Client: Which surface of the target, a bacterial phage-related protein, does this antibody Fv cover?

The target is: MKIELKIIEYVADFLNDLPAELYARCVKKLKLFEEYGFFLTNTDLKKINKNLWELRTKNTRILMGKTGDTIWAVHAFYKKTNKTPKKEIDLAGKRLEKLKK

The starting design is: VH: DVQLQESGPSLVKPSQTLSLTCSVTGDSIADDAWSWIRKFPGNRLEYMGYVDDDDDTKYNPSLKSRISITRDTSKNQYYLDLNSVTTEDTATYYCANGDLDYWGQGTLVTVSA VL: DIVLTQSPATLSVTPGNSVSLSCRASQSVLSLLHWYQQKSHESPRLLIKFASELESGIPSRFSGSGSGTDFTLSINSVETEDFGMYFCQQSANNQYTFGGGTKLEIK

Here is the predicted structure of the unmutated complex.
């Protein structure tokens, strides 16, 4: 069952600014999520909180949330620490709430 | 090229802790997940668990009270500790990355009195 | 746990002939099913990812098919180097499981 995944402009811009190798990794992982959704295991996809999931590549993180039947990628950033900083989670949460309105 | 090498004792007595090290070369362990798998006599493979780049772990439920997987990124190594072993833990132990596309050579561990 | 059942347990074949190995999952794994070869005294080698994607460096005589619960590894024109054990593995949840294996041996 395919996931309906959409990406806000901020995330699209982030991806387009990546070096070619990193861009390719993100596109591959996004396609994997579209195909397999929440069957993906924690090496690819982790639940951050009740509203947000984190799609994981070696160098980047993409934060996603659900609105209705659609999953939206609402934030993306370079991985710099093991834990996702609270500021990134808070920003993704705010963007997700705007989409619900 | 990523290479993995298991090391540790080949013989462990019942009730002791089996401790193995996986040394990784060719890439940093900090940015991936790392797994342990074992193969019993009779060719049955069992996934034991992993530690990931957040230091989160997932363990096979049949082992979760006995197993610990840890890592030391400064040494580029990760470890298996399996407590309270019995002869049924005799197996060849493999380290591998999270997607199981790179495997070590394997090390036979015999549990015997 | 998702149980993977491989059949047959042993498959005897004359080199040059083609074979198919079966793996059946106890519940749908979509296409999150992978195939490994293990020869004597070697570690497992990944052959096929995601049911049908041939891993780099694996001969094109290997192919995979299926989705959901029924999967097949096919070897077209078996060569003597292909004899050994074959395992399927699922990654549809965090509790990865392996099939019991199929031994491919010379007839």
């Amino acid at each position: 069952m395919k996931i309906e995944l959409k990406i806000i402009e901020y995330v699209a811009d982030f991806l387009n600014d990546l070096p070619a190798e990193l861009y390719a990794r993100c596109v591959k992982k996004l396609k994997l999520f579209e195909e397999y959704g929440f069957f993906l295991t924690n090496t690819d996809l982790k639940k951050i909180n009740k509203n947000l999931w984190e799609l994981r590549t070696k160098n980047t993180r993409i934060l996603m949330g659900k609105t209705g039947d659609t999953i939206w990628a609402v934030h993306a950033f370079y991985k710099k620490t093991n834990k996702t900083p609270k500021k990134e989670i808070d920003l993704a949460g705010k963007r997700l709430e705007k989409l619900k309105k | 090229d990523v290479q993995l090498q298991e090391s540790g004792p080949s013989l462990v007595k019942p009730s002791q802790t089996l401790s193995l090290t996986c040394s990784v070369t060719g890439d940093s362990i900090a940015d991936d997940a790392w797994s342990w798998i074992r193969k019993f006599p009779g060719n049955r493979l069992e996934y034991m668990g992993y530690v990931d780049d957040d230091d989160d772990t997932k363990y096979n439920p049949s082992l979760k009270s006995r197993i610990s997987i840890t890592r030391d990124t400064s040494k580029n190594q990760y470890y298996l500790d399996l407590n309270s072993v019995t002869t049924e833990d005799t197996a060849t132990y493999y380290c591998a990355n999270g997607d199981l596309d790179y495997w070590g050579q394997g090390t036979l561990v015999t549990v015997s009195a | 746990d998702i149980v993977l059942t491989q059949s047959p347990a042993t498959l005897s074949v004359t080199p040059g002939n083609s074979v198919s190995l079966s793996c059946r999952a106890s519940q749908s794994v979509l296409s999150l099913l992978h195939w490994y070869q293990q020869k004597s005294h070697e570690s497992p080698r990944l052959l096929i990812k995601f049911a049908s994607e041939l891993e780099s460096g694996i001969p094109s005589r290997f192919s995979g098919s299926g989705s959901g619960t029924d999967f097949t590894l096919s070897i077209n024109s078996v060569e003597t180097e292909d004899f050994g054990m074959y395992f399927c593995q699922q990654s549809a949840n965090n509790q990865y499981t392996f099939g019991g294996g199929t031994k491919l041996e010379i007839k």

Consultant: It covers an aromatic patch, a polar loop and a basic region. On the light chain (LC), L30, S31, L32 and F50 surround the patch formed by target L32, Y36 and F39, while LC N94 and Y96 meet the loop at target T41 and N42. Heavy chain (HC) aspartates pair with target K46, R56, K58 and R61. Numbering is sequential along each chain. All structures and outcomes here are computed rather than measured, so real binding may differ.

Client: What does the first candidate, HC A33->T, do?

Consultant: Predicted binding stays about the same. In CDR-H1, alanine only grazes target T43, whereas the larger threonine rests against it. That contact and new polar ones elsewhere bring no clear benefit, so the start remains the running best.

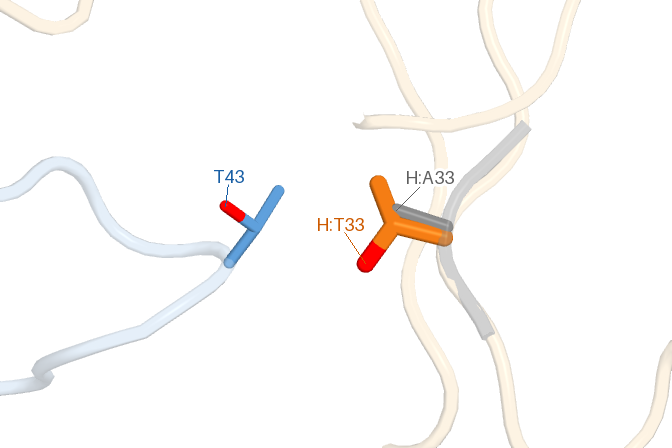
HC A33->T beside target T43, with the old side chain gray, the new one orange and the target's residues blue. The close-ups each come from a single predicted structure, whose polar contacts are dashed; the text goes by what most predictions agree on, which may be fewer bonds.

Client: What about HC D52->Y, HC D54->N and LC Y96->N together?

Consultant: This candidate is a far poorer predicted binder. The CDR-H2 aspartates form salt bridges to target K46, HC D54 also reaches target R56, and LC Y96 hydrogen-bonds to target T41. Losing the charges plausibly hurts, but the variant cannot be placed reliably and no single change can be blamed.

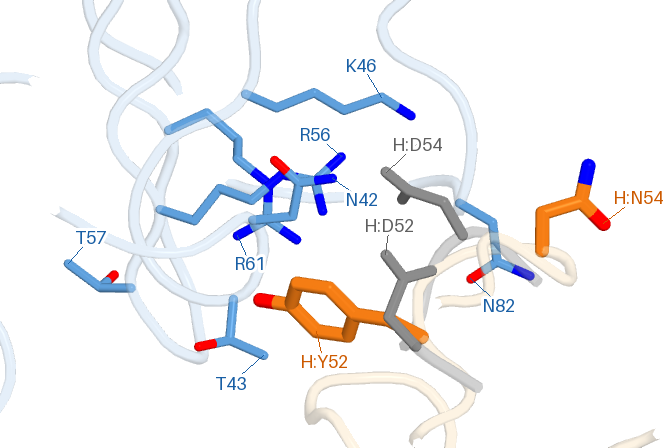
HC D54->N and D52->Y near target K46, R56, R61 and N82.

Client: And LC S31->T?

Consultant: It is predicted to strengthen binding and becomes the running best. The CDR-L1 serine simply lies against target Y36, while threonine hydrogen-bonds to it. The added methyl group may hold the hydroxyl in a suitable orientation.

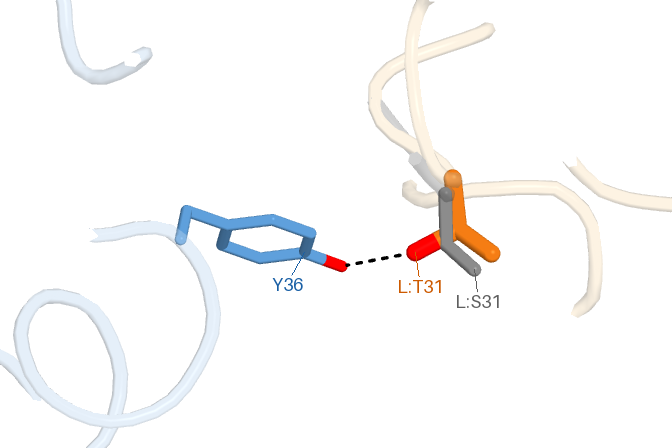
LC S31->T next to target Y36.

Client: How does HC D54->E fare on top of that?

Consultant: The modelled interaction is essentially unchanged, and the change is dropped. The longer acid keeps the salt bridges to target K46 and R56, loses the one to R61, and still sits near the like charge of target E54. New pairings of HC D31 and D53 with target K79 may offset the loss.

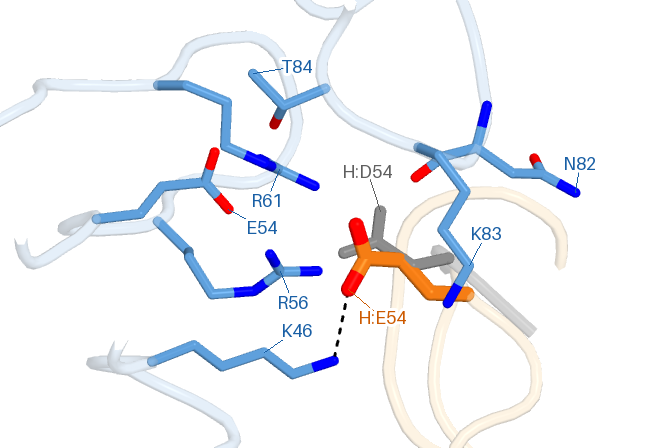
HC D54->E among target K46, E54, R56 and R61.

Client: What happens with HC Y50->H plus LC F50->Y?

Consultant: Predicted binding holds level, so neither is kept. HC Y50 skims target N42, and histidine leans on target T43 instead. In CDR-L2, either ring covers target L32 and Y36, suggesting that the extra hydroxyl adds little.

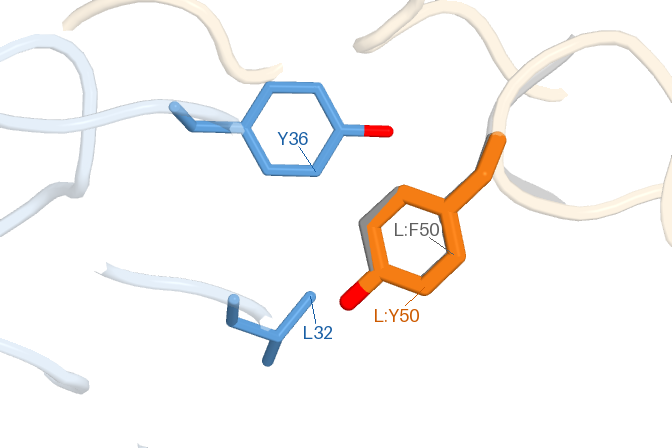
LC F50->Y beside target L32 and Y36.

Client: And HC D54->Y?

Consultant: It is predicted to weaken binding greatly. Tyrosine lies against target K46 and R56 and hydrogen-bonds to target E54 and T84, but the aspartate's salt bridges to target K46, R56 and R61 disappear. LC N94 also loses a hydrogen bond to target N42. Neutral contacts apparently cannot replace a negative charge in such basic surroundings.

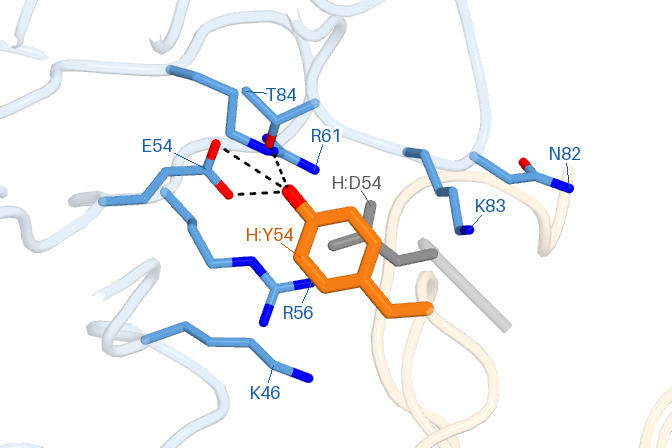
HC D54->Y with target K46, E54, R56, R61 and T84.

Client: What comes of HC Y50->Q with LC L30->W?

Consultant: The modelled interaction gets much weaker. HC Y50 has only a glancing contact with target N42, whereas LC L30 nestles against target Y36 and F39. Tryptophan may be too bulky there, though the changes come together and there is no dependable structure to confirm it.

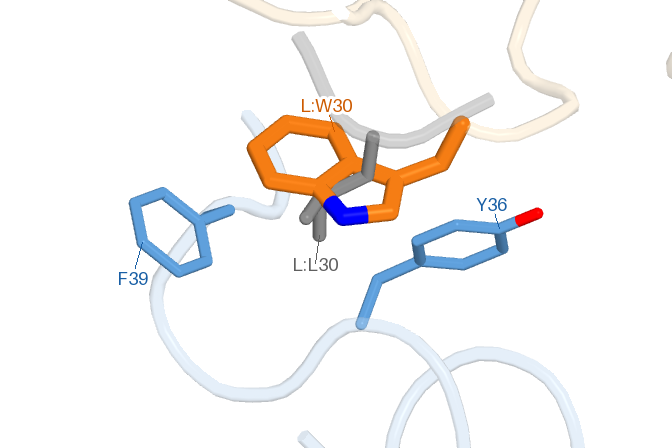
LC L30->W beside target Y36 and F39.

Client: How about HC G98->N with LC S91->D?

Consultant: This candidate is a better predicted binder, and both changes join the running best. In CDR-H3, glycine has no lasting target contact, while asparagine reaches target T43 and hydrogen-bonds to it. LC position 91 only brushes target F39 and T41 before and after, but nearby LC N93 gains packing and a backbone-to-backbone hydrogen bond with target F39. Either change could be responsible for the improvement.

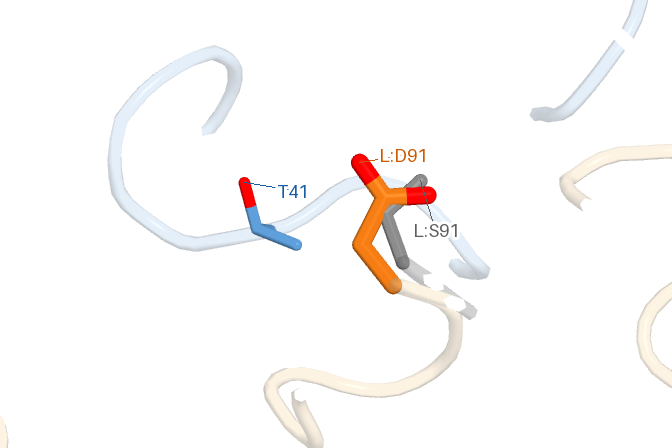
LC S91->D near target T41.

Client: What does LC N94->T do?

Consultant: The design is predicted to bind more weakly. This CDR-L3 asparagine sits against target T41 and N42 and hydrogen-bonds to N42, including its backbone. Threonine makes no stable contact, probably because it is shorter and lacks the amide. LC N93 also loses its packing with target F39, and LC Y96 its hydrogen bond to target T41.

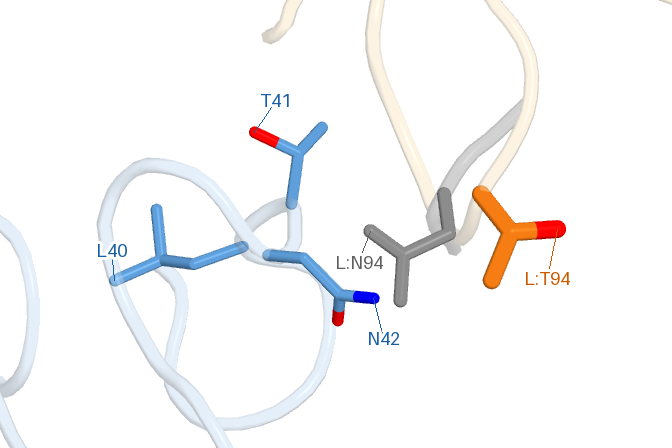
LC N94->T alongside target L40, T41 and N42.

Client: And HC D54->Y combined with LC Y96->S?

Consultant: That gives a poorer predicted binder. Tyrosine again trades salt bridges for packing and hydrogen bonds, here bonding to target E54, R61 and T84. The small serine loses the hold that LC Y96 has on target T41. Both losses may contribute.

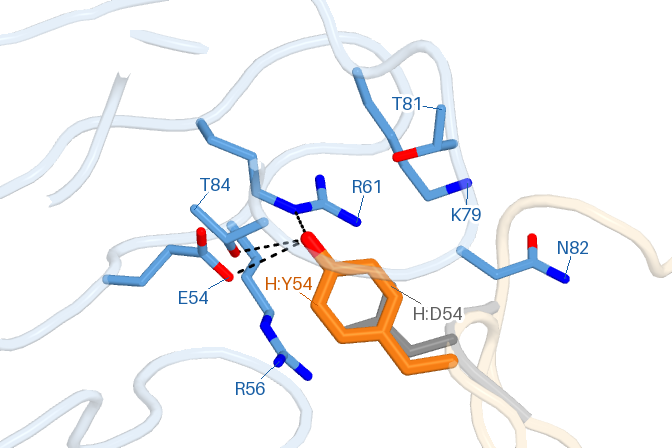
HC D54->Y among target E54, R56, R61 and T84.

Client: What does HC D54->E do in the current running best?

Consultant: It makes no appreciable difference to predicted binding and is not kept. Glutamate still pairs with target K46 and R56 but not R61. HC D53 gains a salt bridge to target K79 while HC D55 loses a hydrogen bond to target N82, apparently an even exchange overall.

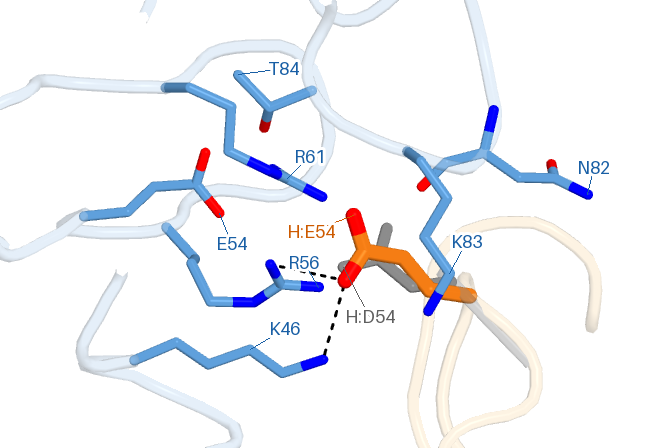
HC D54->E near target K46, R56, R61 and N82.

Client: What about HC D52->N with LC L30->W?

Consultant: This candidate is predicted to bind far more weakly. It removes the charge that pairs HC D52 with target K46 and R56, and enlarges the side chain facing target Y36 and F39. Either could be harmful, but its placement is too uncertain to describe new contacts.

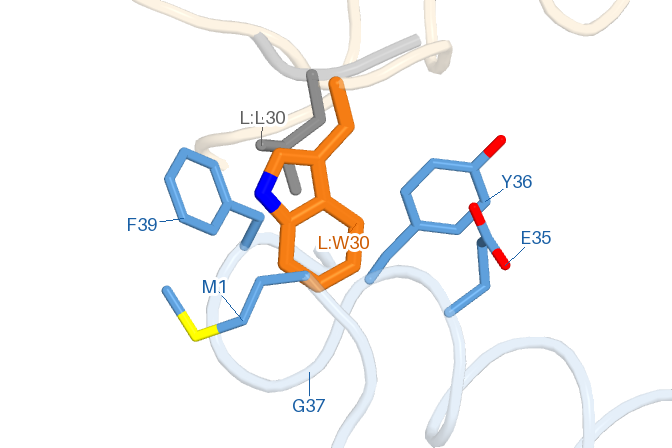
LC L30->W, overlaid on the earlier design's pose, near target E35, Y36 and F39.

Client: And HC D31->Q?

Consultant: The modelled interaction is about as strong as before, so the running best stands. Both side chains rest against target K58, suggesting that this CDR-H1 contact does not need a charge.

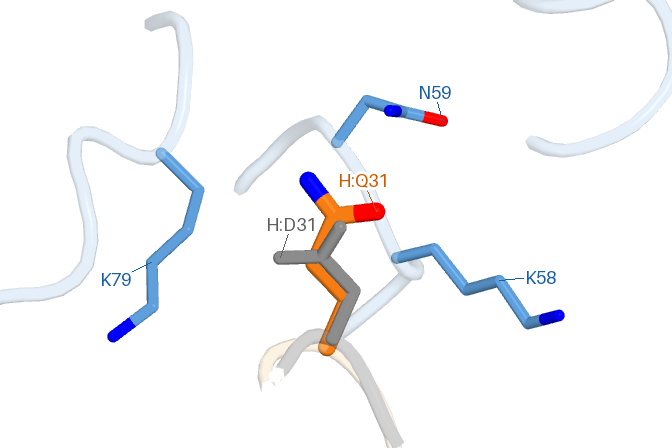
HC D31->Q with target K58, N59 and K79.

Client: How do HC Y50->F and HC D56->H fare?

Consultant: Together they are predicted to weaken binding sharply. Phenylalanine keeps the contact that tyrosine now makes with target T43. Histidine, however, replaces salt bridges to target K46 and K83 with a hydrogen bond to K46. The lost charge is the likelier cause, though it is not tested alone.

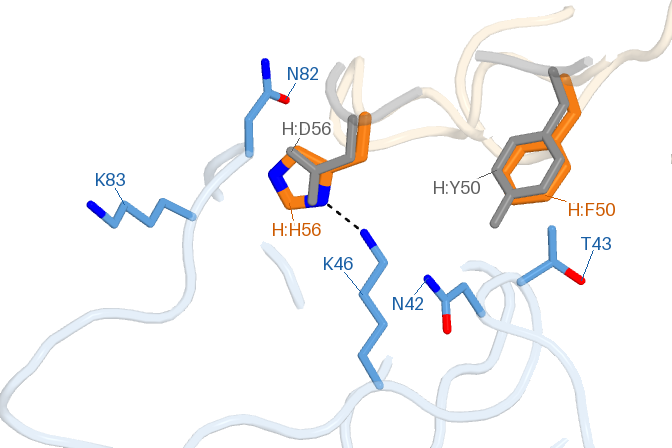
HC D56->H and Y50->F near target T43, K46 and K83.

Client: What about HC D54->E, HC K58->N and LC N93->L?

Consultant: The candidate is predicted to bind more tightly, and all three changes enter the running best. Glutamate pairs with target K46 and R56 and gives up R61, as it does when neutral in effect on its own. HC position 58 has no persistent target contact either way. Leucine retains the asparagine's packing and backbone hydrogen bond with target F39. Elsewhere, HC D53 gains a salt bridge to target K79, while HC D55 and LC Y96 lose hydrogen bonds.

These contacts do not clearly explain the gain. Leucine may suit the aromatic ring better, and removing a lysine may ease repulsion from the basic target surface.

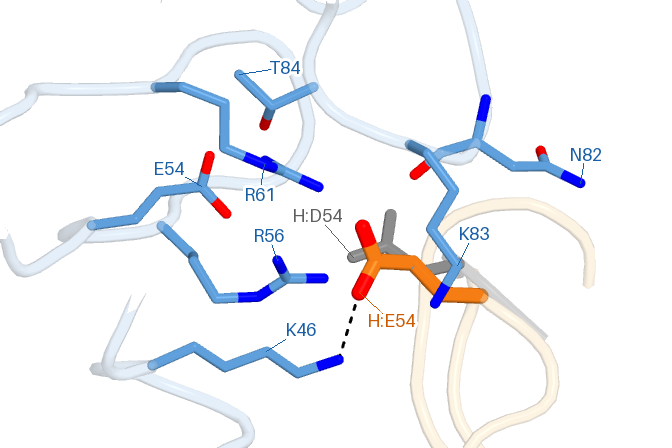
HC D54->E beside target K46, E54, R56 and N82.

Client: And HC D56->E with LC L93->S?

Consultant: The modelled interaction gets far weaker. Glutamate keeps the salt bridge to target K46 and adds one to target K83, but serine loses the leucine's packing and backbone hydrogen bond with target F39. That loss seems the likelier cause, although a cost from the longer acid cannot be excluded.

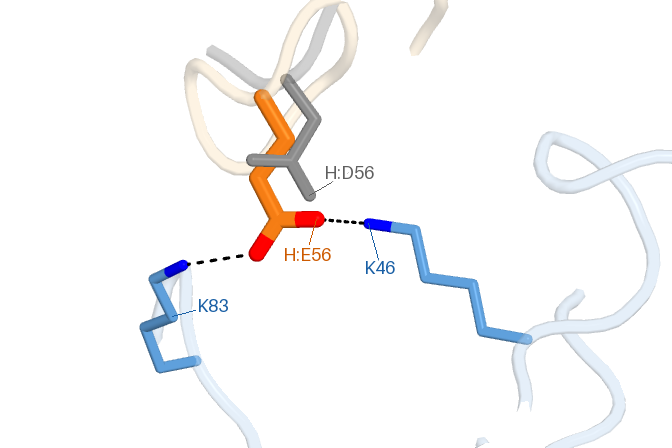
HC D56->E with target K46 and K83.

Client: Which design is best overall?

Consultant: It carries HC D54->E, K58->N and G98->N, with LC S31->T, S91->D and N93->L. It is a far better predicted binder than the start, and its interface is modelled with confidence.

Its sequence is: VH: DVQLQESGPSLVKPSQTLSLTCSVTGDSIADDAWSWIRKFPGNRLEYMGYVDDEDDTNYNPSLKSRISITRDTSKNQYYLDLNSVTTEDTATYYCANNDLDYWGQGTLVTVSA VL: DIVLTQSPATLSVTPGNSVSLSCRASQSVLTLLHWYQQKSHESPRLLIKFASELESGIPSRFSGSGSGTDFTLSINSVETEDFGMYFCQQDALNQYTFGGGTKLEIK

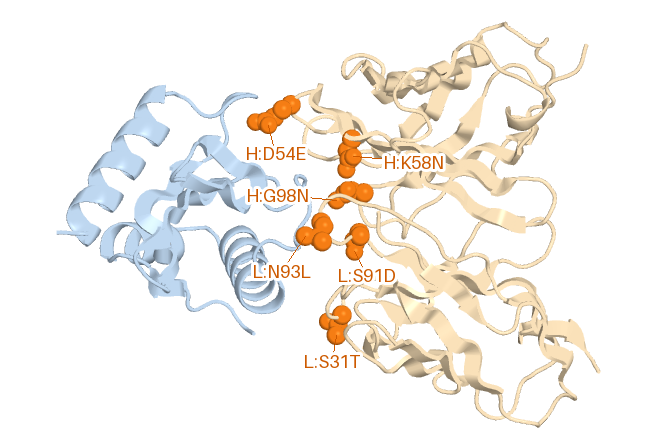
The whole final complex, with the target pale blue, the binder pale orange and side chains that differ from the start as orange spheres.

Client: So what does this target want from a binder?

Consultant: The predictions favor acids at HC 52, 53, 54 and 56, facing target K46, R56, R61 and K79. The evidence is clearest at HC 54, where aspartate and glutamate perform alike and tyrosine is costly.

Along target T41, N42 and T43, they favor side chains that can reach the loop and hydrogen-bond: asparagine at LC 94 and, with less direct support, at HC 98, plus tyrosine lying against T41 from LC 96. Around target Y36 and F39, they favor threonine at LC 31 amid hydrophobic packing, supplied here by leucines at LC 30, 32 and 93 and an aromatic ring at LC 50.

They argue against neutralizing the CDR-H2 acids or shortening LC N94. Judging only from combined changes, tryptophan at LC 30 and small polar residues at LC 93 or 96, such as serine, are also best avoided. Extra contacts alone do not ensure stronger predicted binding.